# Shaping an antibody against the HERPUD2 ubiquitin-like domain

The binder covers a stretch of β-sheet and the loops around it, a surface where valines, leucines and a proline lie among lysines and arginines. The target is the ubiquitin-like domain of homocysteine-responsive endoplasmic reticulum-resident ubiquitin-like domain member 2 protein (HERPUD2) from Xenopus laevis, and the binder is an antibody Fv. Every structure here is modelled, and every verdict on binding is a prediction drawn from that model rather than a measurement.

Target sequence: VTLVIKAPNQKYDDQTINCFLDWTVEKLKSHLSKVYPSKPSAKDQRLVYSGKLLLDHLLLKDVLRKQDEYHMVHLVCASR

Starting design: VH: QVHLVQSGAEVKEPGSSVTVSCKASGGSLSKSGVSWVRQAPGQGLEWMGGINPSYDIITSAQRFQGRVTFTADESTTTVYMDLSSLRSDDTAVYYCARTVETVGSGLLQELSGYFDSWGQGTLVTVSS VL: EIVMTQSPATLSLSSGERATLSCRASRSINRLLAWYQQKPGQAPRLLIYDASKLATGFSARFAGSGSGTEFTLTISSLQSEDSAIYYCQQSVDFWDFTFGQGTKVEIK

Numbering runs sequentially along each chain rather than by an antibody scheme. Binder residues are marked heavy or light.

At the start, CDR-H2 meets the target's Pro8 to Lys11 loop and its Val76 to Ser79 segment. CDR-H3 runs along target Gly51 to Leu55, while the light chain reaches target Gly51 and the sheet. Each trial edits the best design so far, called the working design.

## Trial 1

The edits are heavy Tyr55 to Ser, heavy Ile58 to Leu and light Val92 to Thr. The tyrosine rests against target Val76 and Ala78; the other two make backbone hydrogen bonds to target Pro8 and Gly51, respectively.

In a word, the prediction is worse, and the starting design stays. The leucine and threonine keep those bonds and add contacts, but the serine only grazes the target, and heavy Ile57 loses target Val76. Losing the aromatic ring plausibly outweighs the gains, though no edit is isolated.

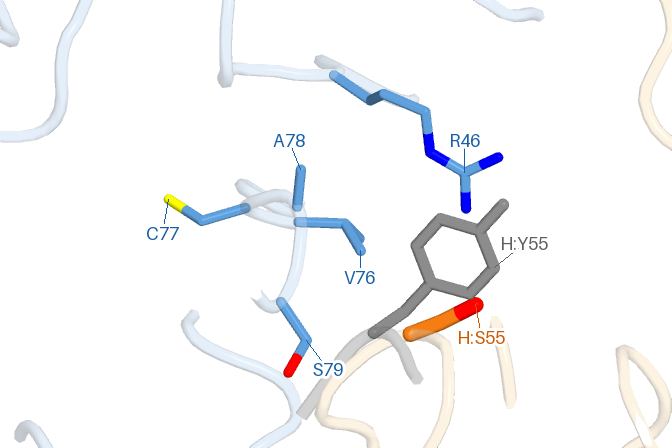
Heavy Tyr55 to Ser, with the old side chain gray, the new one orange, and target Arg46, Val76, Cys77, Ala78 and Ser79 blue. These views use one predicted model apiece and draw its polar contacts as dashes; some don't hold up in repeat predictions, and the text doesn't count them.

## Trial 2

Heavy Ser54 to Thr alters a CDR-H2 residue that bonds backbone to backbone with target Ser79.

Predicted affinity is about level with the working design, which stands. The bond survives, although heavy Ile57 again loses target Val76. A contact made by the backbone probably cares little about an added methyl group.

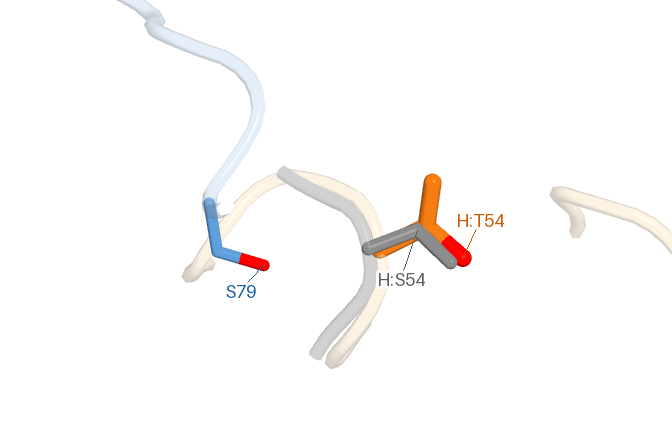
Heavy Ser54 to Thr beside target Ser79.

## Trial 3

This trial combines heavy Asp56 to Glu, heavy Leu108 to Gln and light Leu32 to Ser. The aspartate hydrogen-bonds to target Asn9 and forms a salt bridge with target Lys11. The heavy leucine touches target Lys52, and the light one target Gly51.

The variant's modelled grip is far looser, so it is dropped. The glutamine gains a hydrogen bond to target Lys52, but the glutamate trades both polar partners for contact with target Ser79, and the serine holds no stable contact. Keeping the charge may not be enough when reach changes, though the lost light-chain packing could matter too.

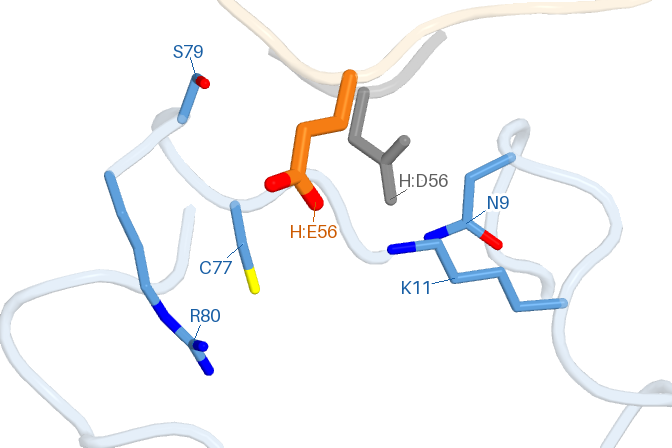
Heavy Asp56 to Glu with target Asn9, Lys11, Cys77, Ser79 and Arg80.

## Trial 4

Light Val92 to Phe changes a CDR-L3 residue whose backbone bonds to that of target Gly51.

The edit is a predicted improvement and enters the working design. The phenylalanine lies against target Ser50 and Gly51, although the backbone bond is no longer seen. Heavy Asp56 also gains packing against target Lys11, and heavy Gln109 against target Leu53. Glycine leaves its backbone exposed, which likely gives a flat ring somewhere to settle.

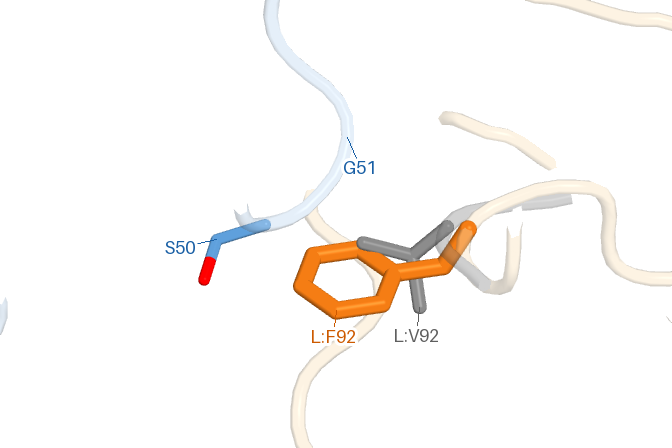
Light Val92 to Phe beside target Ser50 and Gly51.

## Trial 5

Heavy Leu108 to His replaces a CDR-H3 side chain that leans on target Lys52.

With histidine in place, the binder is expected to be neither tighter nor weaker, and the edit is not kept. Histidine touches the same lysine, suggesting that this contact does not specifically need leucine.

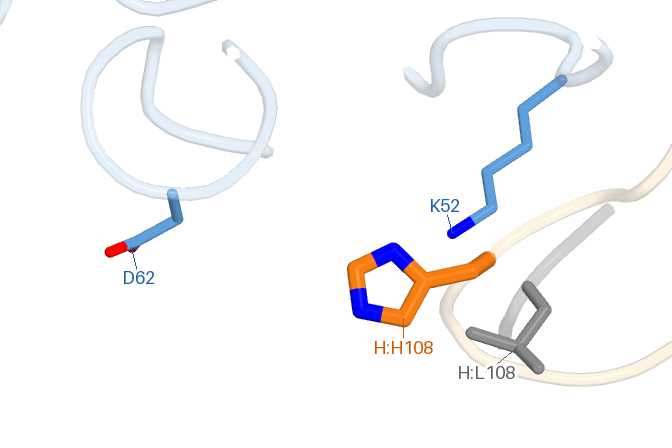
Heavy Leu108 to His with target Lys52 and Asp62.

## Trial 6

The edits are heavy Tyr55 to Gln, heavy Thr59 to Asp and heavy Glu110 to Leu. The tyrosine now covers target Arg46, Val76 and Ala78. The threonine just brushes target Pro8, and the glutamate target Gly51 and Lys52.

Put briefly, the prediction is far worse, and the working design stands. The variant has no reliable placement on the target, so its contacts cannot be read. Removing the ring is one suspect, and putting a charge near the nonpolar proline is another.

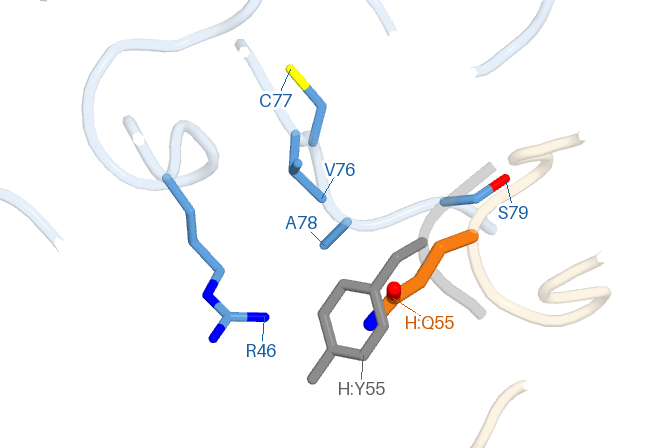
Heavy Tyr55 to Gln, overlaid on the earlier design's pose, with target Arg46, Val76 and Ala78.

## Trial 7

Heavy Ile58 to Asn comes with heavy Leu107 to Glu and heavy Glu110 to Leu. The isoleucine bonds to the backbone of target Pro8 and touches target Gln10. Heavy Leu107 skims target Leu55, and heavy Glu110 skims target Gly51 and Lys52.

Predicted affinity improves over the working design, and all three edits carry forward. The asparagine keeps the backbone bond, heavy Glu107 has no lasting contact, and heavy Leu110 settles against target Lys52. Leucine may suit the lysine's hydrocarbon stem, but the credit cannot be divided.

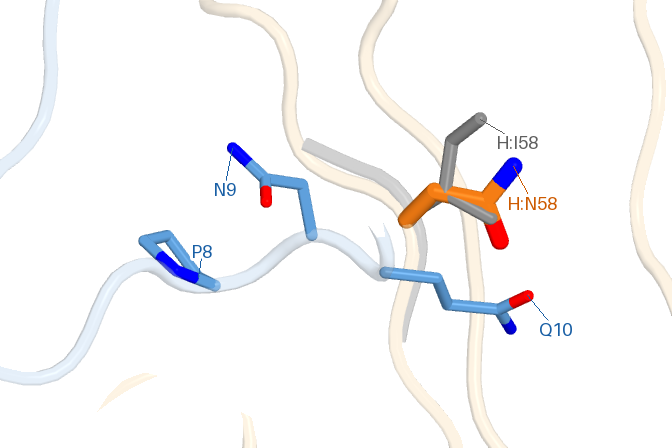
Heavy Ile58 to Asn with target Pro8, Asn9 and Gln10.

## Trial 8

Light Leu32 to Tyr changes the CDR-L1 residue that sits against target Gly51.

The computed grip is far looser, and the leucine stays. No dependable binding arrangement emerges. This single edit shows that the position is sensitive, perhaps because a long, rigid tyrosine cannot fit where leucine does.

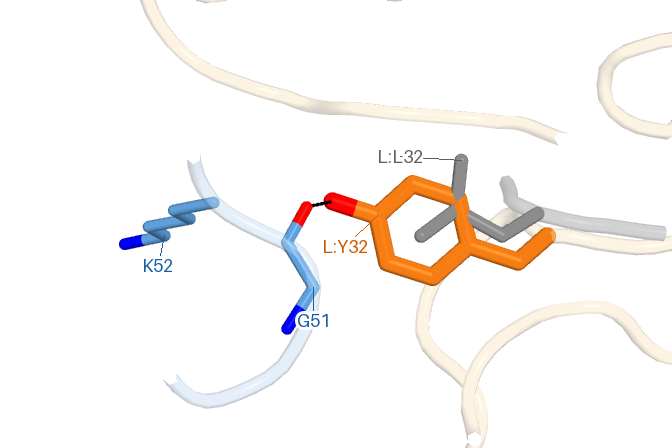
Light Leu32 to Tyr beside target Gly51 and Lys52.

## Trial 9

Heavy Leu108 to His returns, now in a working design where the leucine only grazes target Lys52.

The change is predicted to be neutral and is not adopted. The histidine makes no persistent contact, and there was probably little to lose.

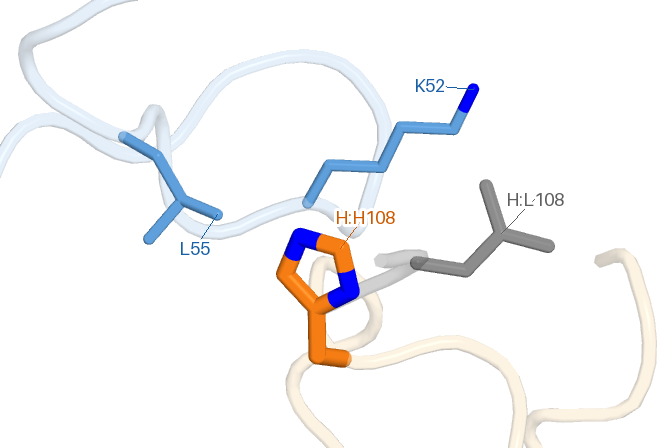
Heavy Leu108 to His with target Lys52 and Leu55.

## Trial 10

Heavy Tyr55 to His swaps the ring that spans target Arg46, Val76 and Ala78.

Once histidine is introduced, the binder is predicted to be weaker, so tyrosine remains. Histidine holds only target Val76, and heavy Asp56 shifts its packing from target Lys11 to Asn9. The smaller, more polar ring seems unable to cover the whole patch.

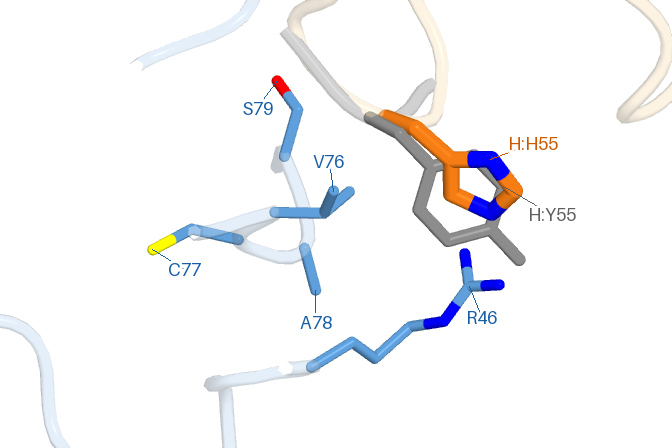
Heavy Tyr55 to His with target Arg46, Val76 and Ala78.

## Trial 11

The edits are heavy Tyr55 to Thr, heavy Leu111 to Glu and light Arg27 to Asp. The tyrosine covers target Arg46, Val76 and Ala78. The leucine contacts target Val48 and bonds to the backbone of target Gly51, while the arginine sits near the like-charged target Arg65.

The short verdict is far worse predicted binding, and nothing is kept. The model cannot place the variant with confidence. Reversing the arginine's charge looks sensible, but any benefit may be swamped by losing the ring and setting a carboxylate against valine.

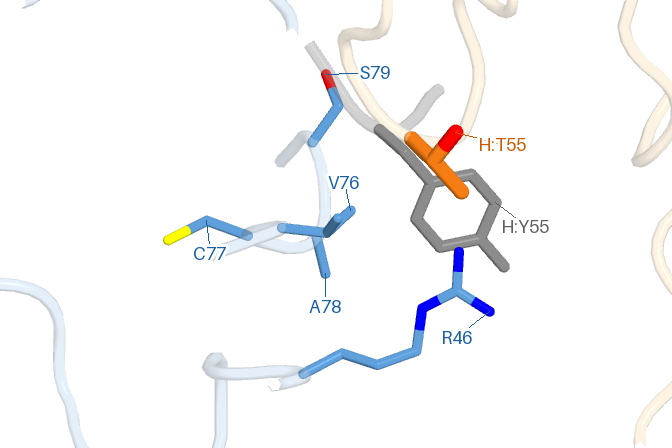
Heavy Tyr55 to Thr with target Arg46, Val76 and Ala78.

## Trial 12

This trial makes heavy Tyr55 to Arg, heavy Leu111 to Asp and light Leu32 to Pro. The old side chains meet the target's Val76 patch, Val48 and Gly51, respectively.

Computed affinity falls far below that of the working design, which stands. The bound arrangement is again uncertain. Arginine could repel target Arg46, aspartate is costly to bury, and proline may distort CDR-L1; any of these could contribute.

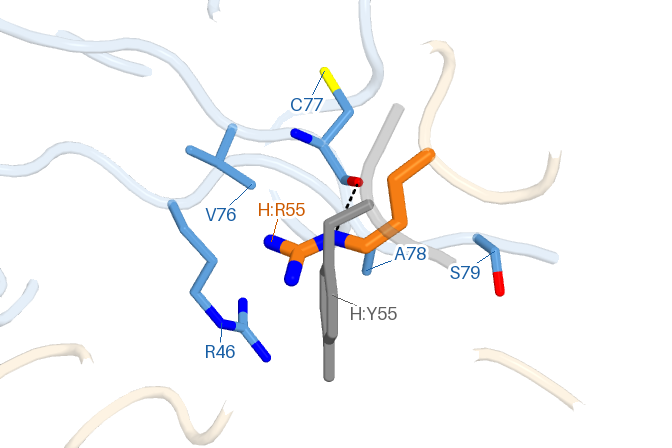
Heavy Tyr55 to Arg with target Arg46, Val76 and Ala78.

## Trial 13

Heavy Leu108 to Ile joins light Leu32 to Tyr and light Phe94 to Val. The heavy leucine brushes target Lys52, the light leucine meets target Gly51, and the phenylalanine nestles among target Pro8, Val48, His74 and Val76.

The expected grip is far looser, and the edits are discarded. There is no trustworthy complex to inspect. Valine probably underfills the phenylalanine's site, but light Leu32 to Tyr does comparable damage alone, so that idea remains untested.

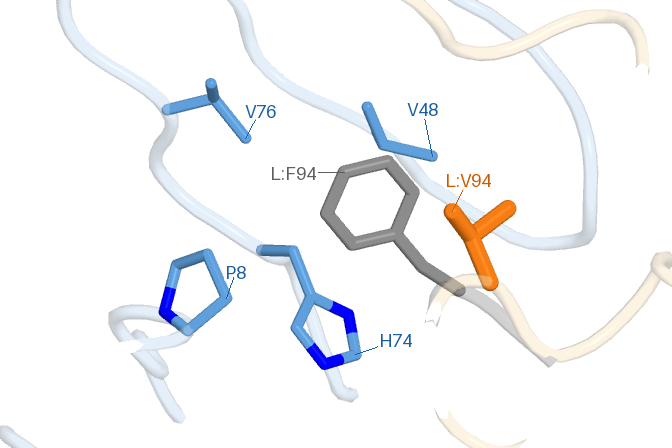
Light Phe94 to Val, overlaid on the earlier design's pose, with target Pro8, Val48, His74 and Val76.

## Trial 14

The edits are heavy Tyr55 to Ile, heavy Asp56 to Gln and heavy Leu111 to Gln. The tyrosine spans target Arg46, Val76 and Ala78, the aspartate engages target Asn9 and Lys11, and the leucine meets target Val48 and Gly51.

This is a large predicted setback, and the working design holds. Isoleucine reaches only target Val76. Heavy Gln56 turns to target Cys77 and Ala78, giving up the salt bridge. Heavy Gln111 keeps the leucine's contacts, but heavy Leu110 loses target Lys52. Reduced packing and the missing charge pair are likely contributors.

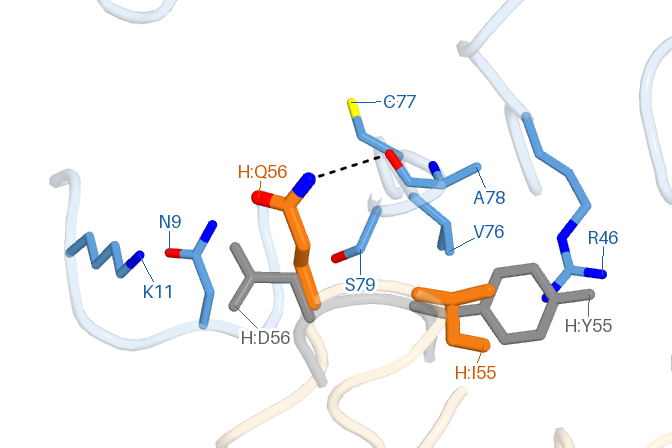
Heavy Asp56 to Gln and heavy Tyr55 to Ile with target Asn9, Lys11, Arg46, Val76, Cys77 and Ala78.

## Trial 15

Heavy Ile57 to Val comes with heavy Asn58 to Ser and heavy Leu108 to Val. The first two meet target Pro8, by side chain and backbone respectively, and the leucine hardly reaches target Lys52.

With these edits the binder is predicted to be far weaker, so none is kept. No convincing placement is found, leaving no contacts to explain the drop. Shortening two neighbors may undermine the fit of CDR-H2 around the proline.

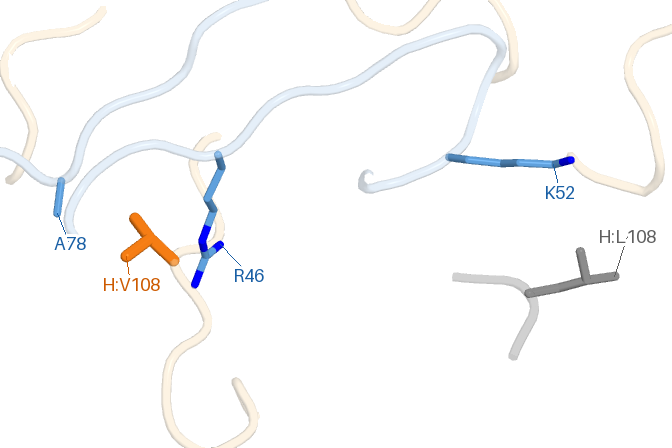
Heavy Leu108 to Val, overlaid on the earlier design's pose, with target Arg46, Lys52 and Ala78.

## Trial 16

The edits, all in CDR-H3, are heavy Leu108 to His, heavy Gly113 to Leu and heavy Tyr114 to Arg. The leucine grazes target Lys52, and the other two have no regular target contact.

In a word, the prediction is better, and all three join the working design. None of the new side chains steadily touches the target, yet heavy Glu101 gains a salt bridge to target Arg46 and heavy Thr59 closes on target Pro8. The effect is probably indirect, perhaps through loop shape. Since the histidine alone is neutral, the gain likely needs one or both of the other edits.

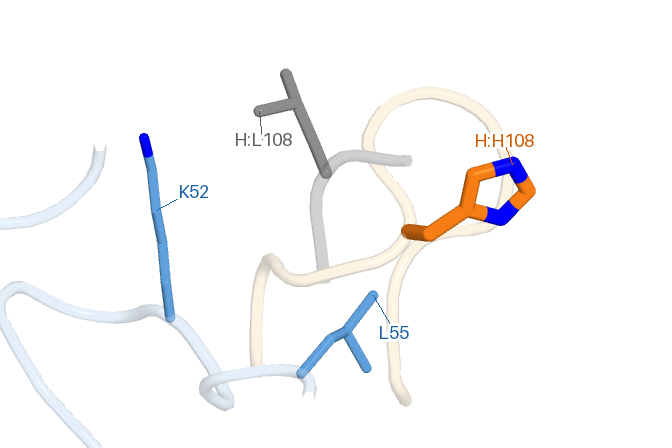
Heavy Leu108 to His with target Lys52 and Leu55.

## Trial 17

Heavy Asn58 to Ile restores the starting residue at a position whose backbone bonds to target Pro8.

Predicted affinity is essentially retained, and the asparagine stays. The bond persists, although heavy Pro53 loses its hydrogen bond to target Ser79. The two side chains appear interchangeable here, hinting that the gain in trial 7 owes more to its CDR-H3 edits.

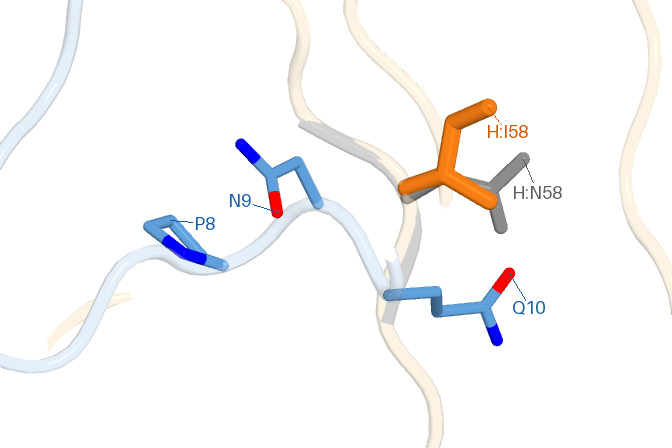
Heavy Asn58 to Ile with target Pro8, Asn9 and Gln10.

## What this target wants

The best design is that of trial 16, predicted to bind far better than the start, with a confidently modelled interface. It carries light Phe92 and heavy Asn58, Glu107, His108, Leu110, Leu113 and Arg114.

Final design: VH: QVHLVQSGAEVKEPGSSVTVSCKASGGSLSKSGVSWVRQAPGQGLEWMGGINPSYDINTSAQRFQGRVTFTADESTTTVYMDLSSLRSDDTAVYYCARTVETVGSGEHQLLSLRFDSWGQGTLVTVSS VL: EIVMTQSPATLSLSSGERATLSCRASRSINRLLAWYQQKPGQAPRLLIYDASKLATGFSARFAGSGSGTEFTLTISSLQSEDSAIYYCQQSFDFWDFTFGQGTKVEIK

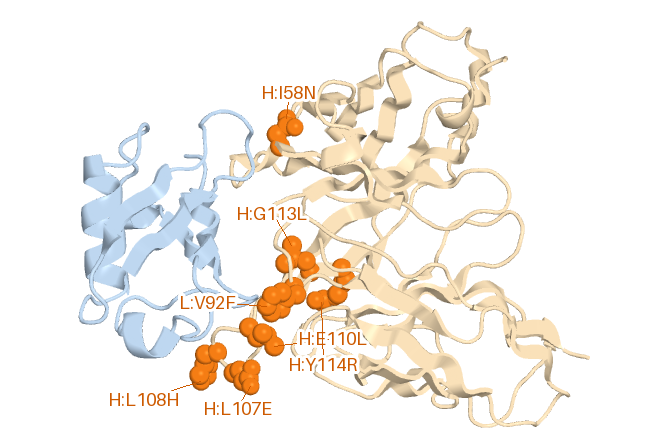
The whole final complex, with the target pale blue, the binder pale orange, and side chains that differ from the start as orange spheres.

The predictions favor broad rings at two sites: heavy Tyr55 over target Arg46, Val76 and Ala78, and light Phe92 over target Ser50 and Gly51. At light position 32 they strongly prefer leucine to tyrosine. Single edits support all three choices.

Contacts and combined edits suggest, less firmly, keeping light Phe94 and heavy Leu111 on the nonpolar sheet, heavy Ile57 against target Pro8, and heavy Leu110 along target Lys52. They also favor acids that reach basic partners, with heavy Asp56 at target Lys11 and heavy Glu101 at target Arg46.

Heavy positions 54, 58 and 108 accept the single swaps tried, and CDR-H3 residues outside the interface may help indirectly. The predictions argue against shrinking heavy Tyr55 or putting a bulky ring at light position 32 and, more tentatively, against changing the reach or charge of heavy Asp56 or making heavy Leu111 polar or charged.